A helical minibinder for a Gemmatimonadota phosphatase fusion protein

The target was a Gemmatimonadota protein in which a DSP-PTPase phosphatase is fused to an NAD+ kinase domain; the sequence used may cover only one domain.

Target sequence: MLRKLAAVFPMSQLLDAIAGVPNASEPIPGIVTGGQPTLEHLAALKRAGCKVVIDIREGMEPQPFKRPEAVVQAGLEYRHIPVGHGAVSDATFGRLVDAVRELAGRTPAFVYCSSANRVGGALLPYFMLEQGVEEEDAVAQALRVGLRSAELMEQALEYVRSRQGV

The site was a mostly helical surface with a hydrophobic center and charged edges. All structures and binding effects described here were predicted by computation rather than measured.

Starting minibinder, 89 residues: MRERRRSERERRRISLTLRILQIVIRQLEREREEIRSMEDPAERRREAEAFLAMLLDLYQLVEQHYGPPVSPSLREEFERVIRLLERLL

Co-folded model of the target and the binder:
Amino acid sequence: MLRKLAAVFPMSQLLDAIAGVPNASEPIPGIVTGGQPTLEHLAALKRAGCKVVIDIREGMEPQPFKRPEAVVQAGLEYRHIPVGHGAVSDATFGRLVDAVRELAGRTPAFVYCSSANRVGGALLPYFMLEQGVEEEDAVAQALRVGLRSAELMEQALEYVRSRQGV
Amino acid sequence: MRERRRSERERRRISLTLRILQIVIRQLEREREEIRSMEDPAERRREAEAFLAMLLDLYQLVEQHYGPPVSPSLREEFERVIRLLERLL
């Protein structure tokens, strides 16, 4: 009957592909975010046209699959930008902002941690520095992504201030 | 010298924490009807629980560093949003 249009509309198919991860969201067209995926989610992401998976969990955190192996075997590019639960360095925030800038509008991608809390913290500087979103609205967007740590939010906003010269 | 520098850093952190608390409160008040109208009860409950935890953490951080309760106006706003979220559990 009607052919599936997944290749024509990867954004809506990407979000469907991660249904069931914690805090599934598409805060930037073509960039989906969430918590820990399963092997089935990785396969669904590939079928939906995803190209890159950014894992921001630390190396010691257990996951239900081996990484990078499971991601690569699913046919996806694996990138690892580890973010801990302690202080996040300016360099780490910069790497996350740079990675999202590279991919946004160009390359379908999935960014994940355990619950999307750290992903929300990573995107807060992107919303403000790259999209020019005002602070209160950027916080609202980060909360919708999954940011729930007061300390991480403080660190992200301090990073933004340092880059804006305030 | 050392004591003064630590006091200034601590004051800046408390000020940022207080601003964040105020922003989150205002955001939740603006989105109250959207939260209430969420179709999936499990998702609504998860969001309410997560925001409750965040607000309580922020409030505790302000109280631990600042001492006496925040302004009566801010406390009233905080309590109002807490009640909103508790009704969603």
């Amino acid at each position: 009957m009607l052919r599936k249009l997944a290749a024509v509309f990867p954004m809506s198919q990407l979000l469907d592909a991660i249904a069931g991860v914690p805090n599934a969201s598409e805060p930037i067209p073509g960039i989906v975010t969430g918590g820990q995926p399963t092997l089935e989610h990785l396969a669904a992401l590939k079928r939906a046209g995803c190209k890159v998976v950014i894992d921001i969990r630390e190396g010691m955190e257990p996951q239900p699959f081996k990484r990078p192996e499971a991601v690569v075997q699913a046919g996806l590019e694996y990138r690892h930008i580890p973010v801990g639960h302690g202080a996040v360095s300016d360099a780490t925030f910069g790497r996350l902002v740079d990675a999202v800038r590279e991919l946004a509008g160009r390359t379908p991608a999935f960014v994940y941690c355990s619950s999307a809390n750290r992903v929300g913290g990573a995107l807060l500087p992107y919303f403000m520095l790259e999209q020019g979103v005002e602070e209160e609205d950027a916080v609202a967007q980060a909360l919708r992504v999954g940011l729930r740590s007061a300390e991480l939010m403080e660190q992200a906003l301090e990073y933004v201030r340092s880059r804006q010269g305030v | 010298m050392r004591e003064r520098r630590r006091s200034e850093r601590e004051r800046r952190r408390i000020s940022l924490t207080l601003r964040i608390l105020q922003i989150v409160i205002r955001q939740l008040e603006r989105e109250r009807e959207e939260i209430r109208s969420m179709e999936d009860p499990a998702e609504r409950r998860r969001e309410a629980e997560a925001f409750l935890a965040m607000l309580l953490d922020l409030y505790q951080l302000v109280e631990q560093h600042y001492g006496p309760p925040v302004s009566p106006s801010l406390r009233e706003e905080f309590e109002r949003v807490i009640r909103l979220l508790e009704r969603l559990l």

Below, residues numbered above 89 belong to the target and the rest to the binder. Binder helix 1 laid L16, I20 and I23 across a patch that included V139, M153 and L157, while its arginines paired with E135, E136 and E154. Helix 2 covered L143, R148 and A150.

Trial 1, M54L in helix 2, gave a predicted gain and became the reference, the best design so far and the basis for further swaps. Methionine had touched L143, R148 and M153, whereas leucine lay against R148 and A150. The shorter, less flexible side chain may have been easier to seat there.

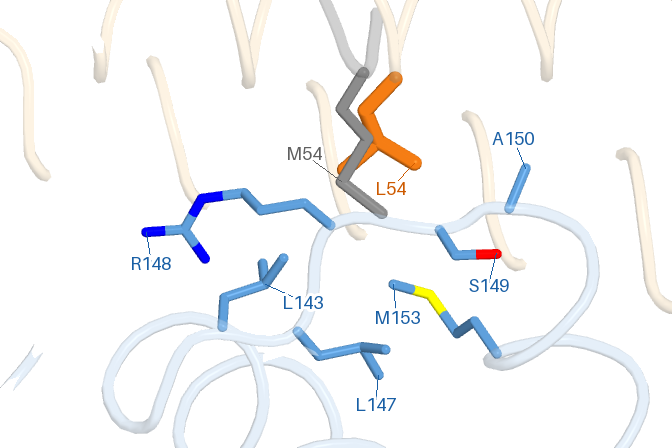
M54L near target L143, R148, A150 and M153, with the old side chain gray, the new one orange and target residues blue. Only one of the repeated predictions is pictured each time, with dashes for its possible hydrogen bonds; the description keeps to bonds found in a majority of the models.

Trial 2, V24F/E31L/L61I, was strongly disfavored by the calculation. On helix 1, phenylalanine met L143 where valine had met M153, and L31 gave up the salt bridge to R144, which E34 took over. Position 61 lost its faint contacts, and R30 its bridge to E136. No single swap could be blamed.

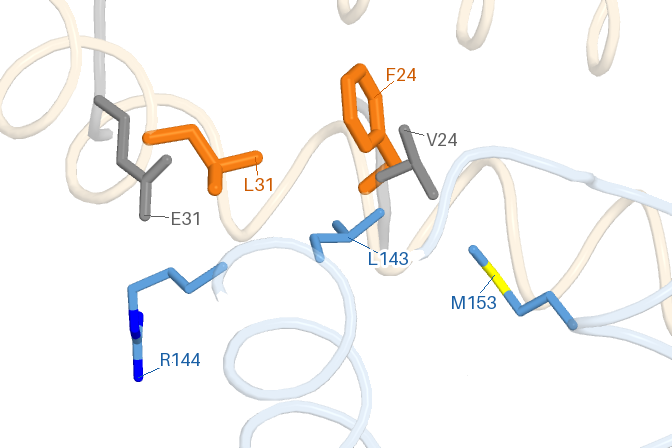
V24F/E31L with target L143, R144 and M153.

In trial 3, L58T in helix 2 brought a large predicted loss. Leucine had rested on A150, but threonine made no lasting contact and the binder adopted a different pose. A short, polar side chain probably could not supply that hydrophobic support.

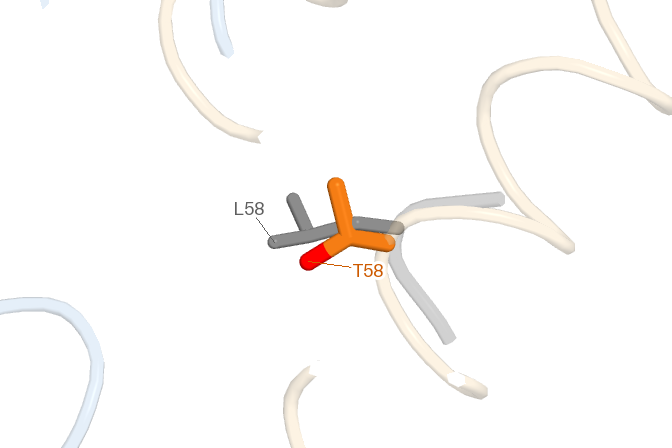
L58T, with the old binder superimposed on the new pose.

With Q27K/E47D/F51D in trial 4, the modelled interface deteriorated sharply, and the binder could not be placed reliably. Q27 had lain against A140 and L143, while E47 and F51 on helix 2 had held R148 by charge and packing. Putting charges at two packing positions was a plausible cause.

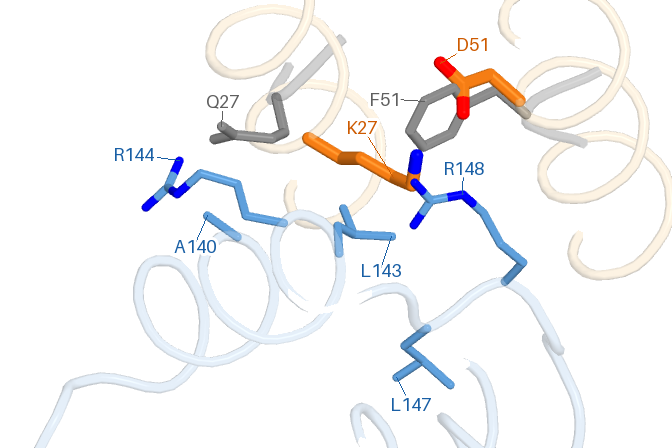
Q27K/F51D laid onto the earlier pose, near target A140, L143 and R148.

Trial 5, T17H/I20R/E47V, was expected to be a much weaker binder. I20 had nestled among M153, E154 and L157 at the center of the site; arginine kept only L157 of these and reached to E135 for a salt bridge. That pairing apparently could not repay the lost packing, the T17 hydrogen bond to E154 and the E47 bridge to R148.

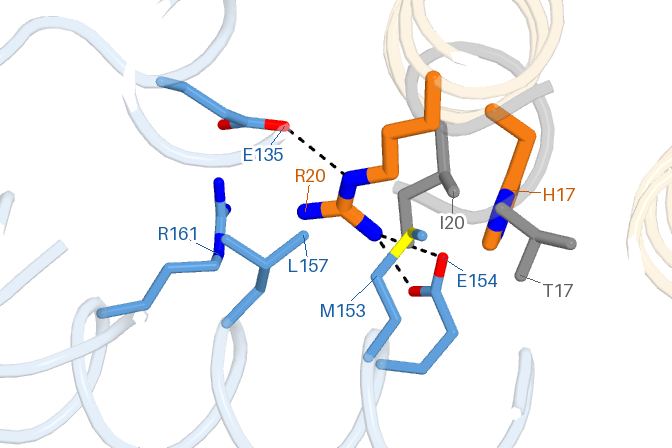
T17H/I20R with target E135, M153, E154 and L157.

R12V/I23L/D57S, in trial 6, produced a large predicted loss. Position 23 on helix 1 moved from E136 and V139 to E135 and E136, trading a hydrophobic neighbor for an acidic one. Position 12 lost a glancing contact with R161, and position 57 still grazed A150. These modest changes did not fully explain the size of the loss.

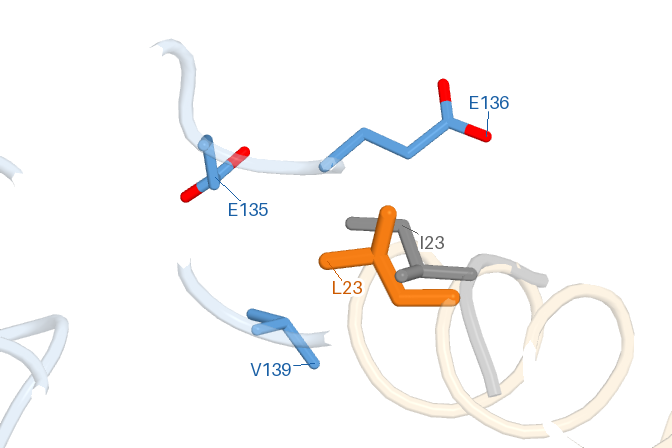
I23L beside target E135, E136 and V139.

Trial 7 combined V24A/D57E/L58S and was heavily disfavored by the calculation. No dependable pose emerged. The side chains that had touched M153 and A150, V24 and L58, were both shortened. The result agreed with trial 3, although the other swaps may have contributed.

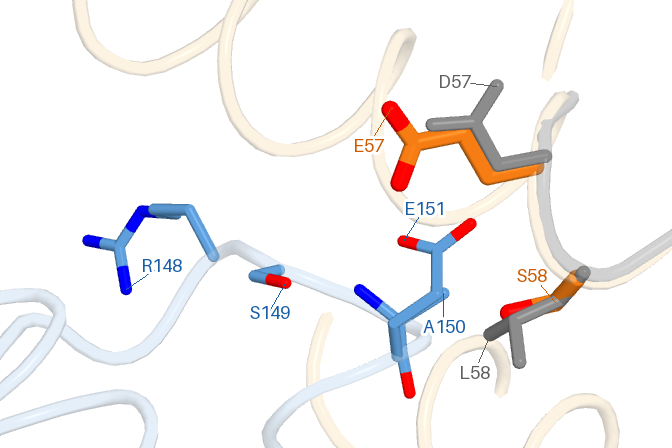
D57E/L58S laid onto the earlier pose, near target R148, S149, A150 and E151.

In trial 8, R13S/R26K/E31A along helix 1 made the modelled interface deteriorate greatly. Lysine preserved the salt bridge to E136, but alanine lost the one to R144. Position 13, formerly brushing E154 and E158, now brushed A150 as the binder docked differently. Removing two outlying charges may have loosened its orientation.

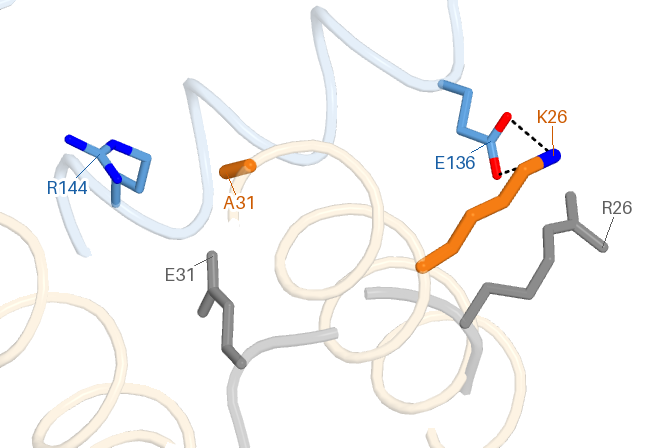
R26K/E31A with target E136 and R144.

Trial 9, I20E/I23Y/Q27V, gave a large predicted loss and no trustworthy pose. These helix 1 positions had covered a strip including V139, A140, L143, M153 and L157. Glutamate at 20 would probably have been partly buried beside the like-charged E154, though its effect was not isolated.

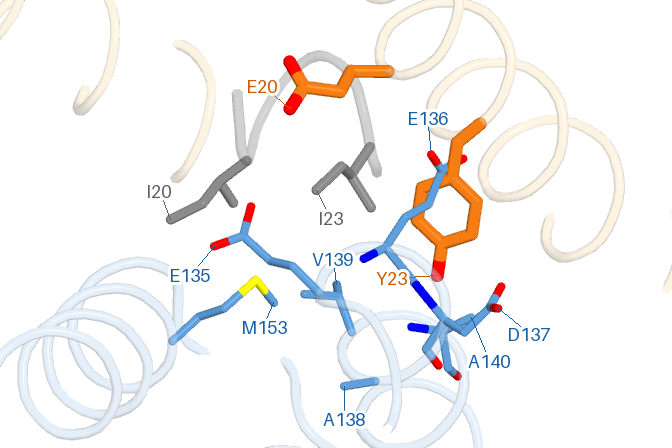
I20E/I23Y laid onto the earlier pose, near target E136, V139 and M153.

Trial 10 took I23Y alone, and this too was expected to be a far weaker binder. Isoleucine had fitted against E136 and V139, whereas tyrosine left the binding mode unresolved. The ring was probably too bulky, and this swap sufficed to reproduce the outcome of trial 9.

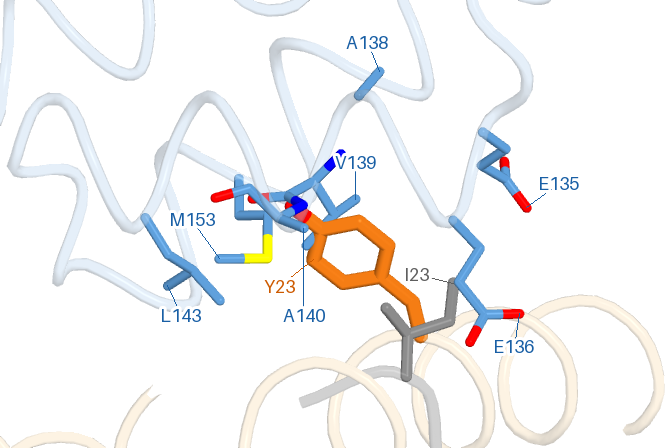
I23Y laid onto the earlier pose, near target E136, V139 and A140.

R19Y on helix 1, trial 11, was disfavored by the calculation. Tyrosine replaced the salt bridge to E135 with a hydrogen bond and reached M153. The binder shifted, gaining contacts that included I20 with L143, but losing L16 with L157 and the T17 hydrogen bond. Despite lying near R161, the arginine seemed to help hold the helix in register.

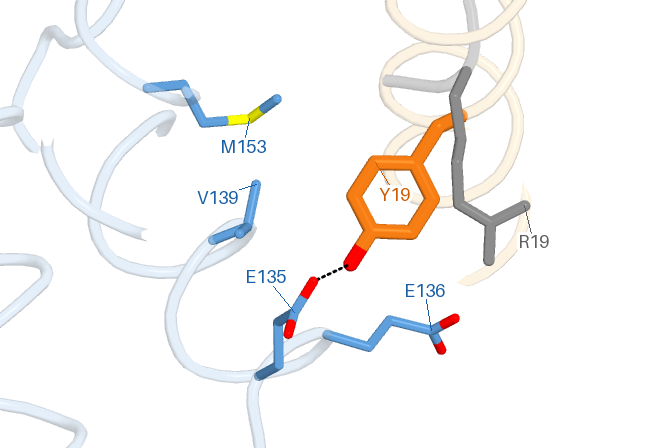
R19Y near target E135 and M153, with the old binder superimposed on the new pose.

In trial 12, L54W caused a steep predicted loss. Leucine had sat against R148 and A150, and with tryptophan no convincing complex formed. A space that accepted methionine and leucine probably could not hold the large, rigid indole.

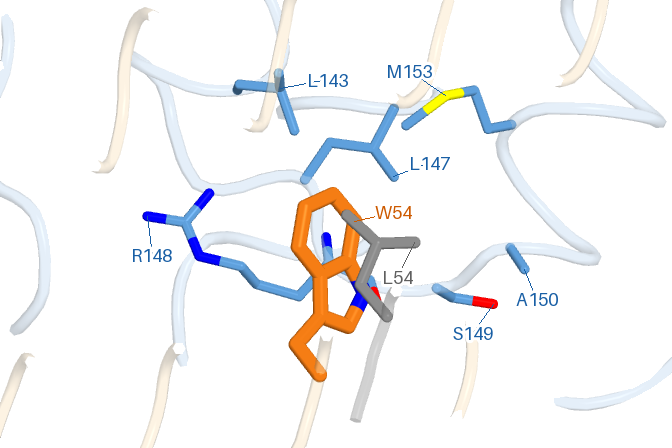
L54W laid onto the earlier pose, near target L143, R148, A150 and M153.

With T17L on helix 1 in trial 13, the modelled interface improved, and M54L/T17L became the reference. Leucine exchanged the hydrogen bond to E154 for packing against the same residue. Elsewhere, L54 reached M153, E31 lost its bridge to R144, and R12 replaced R19 near R161. Glutamate has a nonpolar stem, and covering it may have been worth more than a hydrogen bond competing with water.

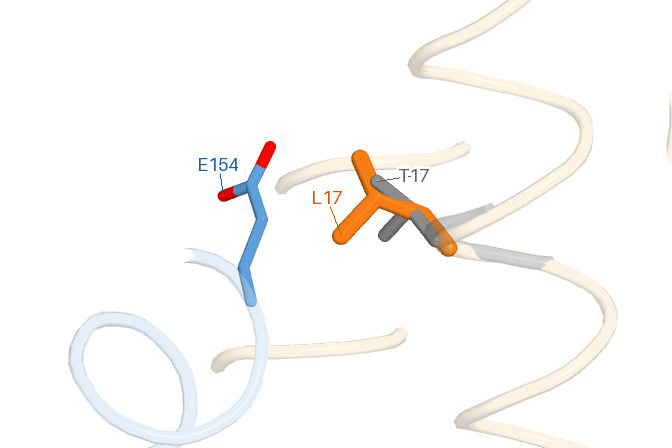
T17L beside target E154.

Trial 14, R11K, left predicted binding essentially unchanged, and the reference stayed. Neither side chain at this helix 1 position engaged the target consistently, and the charge was conserved.

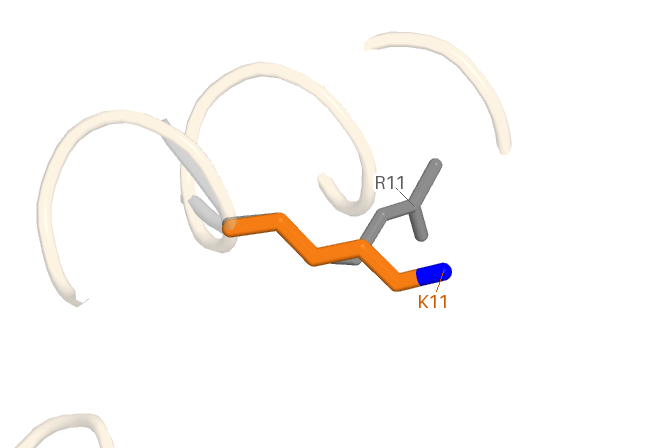
R11K on the binder, with no target residue close enough to show.

Trial 15, L58V, was strongly disfavored by the calculation. Valine lost the A150 contact and the binder slid, taking R13 and L17 off E154 while making new contacts with A140, L143 and R148. Since valine is nonpolar yet fared like threonine, leucine's reach or its greater helix propensity probably mattered beyond hydrophobicity alone.

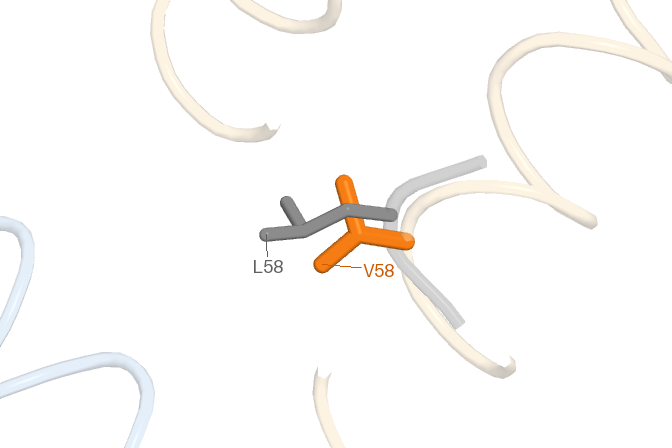
L58V, with the old binder superimposed on the new pose.

V24Y/A50G/D57N, in trial 16, led to a large predicted loss, with the binder's placement uncertain. V24 had touched M153, A50 had touched R148, and D57 had skimmed A150. Tyrosine may have crowded the interface and glycine may have destabilized helix 2, but these effects were not separated.

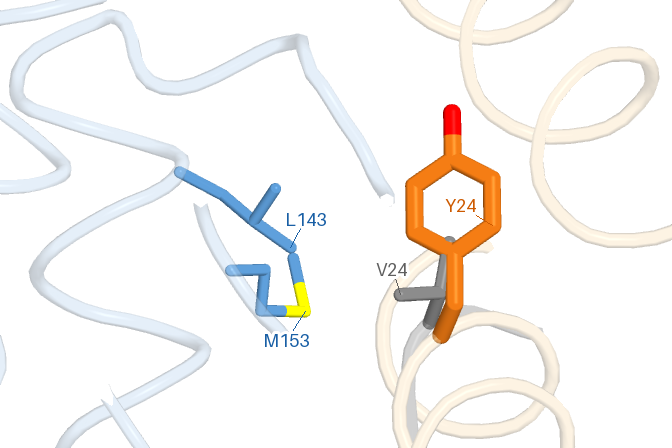
V24Y with target L143 and M153.

In trial 17, L17A was expected to be a weaker binder. Alanine fell short of E154, and V24 lost contact with M153. This supported the idea that leucine helped through its nonpolar bulk, and not merely by removing the threonine hydroxyl.

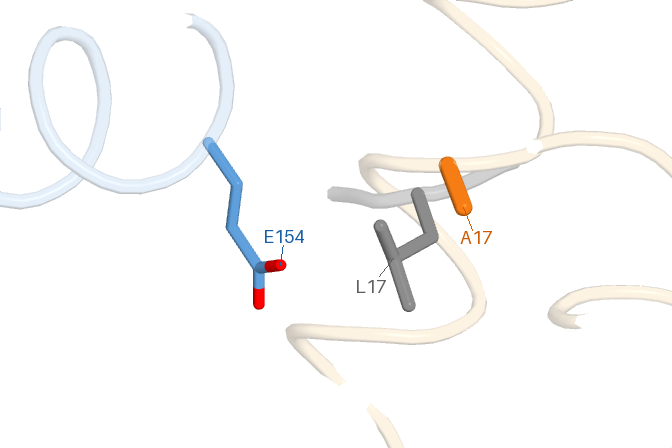
L17A beside target E154.

Trial 18, R12A/Q27Y/E86R, was favored by the calculation and became the reference. Tyrosine kept glutamine's contacts with A140 and L143 and added R144. Alanine removed a positive charge near R161, although R19 again lay close to that residue. Position 86, on helix 3, made no stable target contact before or after. Broader packing and reduced repulsion were both plausible, but neither was tested alone.

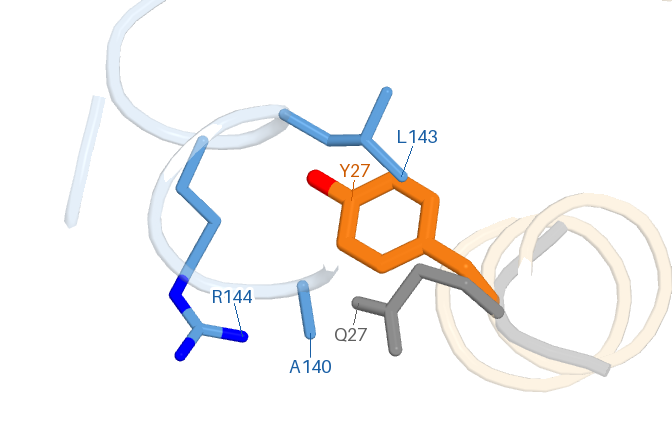
Q27Y with target A140, L143 and R144.

The best design overall carried R12A/T17L/Q27Y/M54L/E86R. Its interface was modelled with confidence, and it was expected to be a much stronger binder than the start.

Final sequence: MRERRRSERERARISLLLRILQIVIRYLEREREEIRSMEDPAERRREAEAFLALLLDLYQLVEQHYGPPVSPSLREEFERVIRLLRRLL

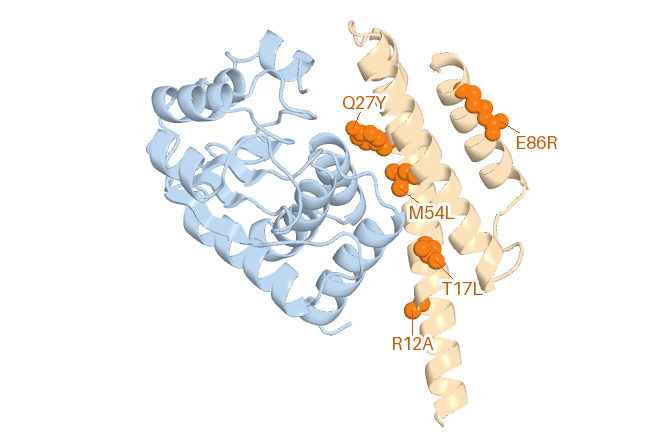
The final complex, with the target pale blue, the binder pale orange and side chains that differ from the start as orange spheres.

The predictions favored a closely fitted aliphatic face on helix 1: L16, L17, I20 and V24 over the stretch from M153 to E158, and I23 against V139. On helix 2 they favored leucine at 54 and 58 around A150, with E47, A50 and F51 retained around R148. Tyrosine at 27, spanning A140, L143 and R144, belonged to a favored combination. Arginines at 13, 19, 26 and 30 matched the acidic rim of E135, E136 and E154, while position 11 tolerated lysine.

The clearest things to avoid, each a predicted loss on its own, were tyrosine at 19 or 23, tryptophan at 54, and shorter side chains in place of leucine at 17 or 58. Charges at 20 and aromatic rings at 24 also appeared in disfavored designs, but only alongside other swaps.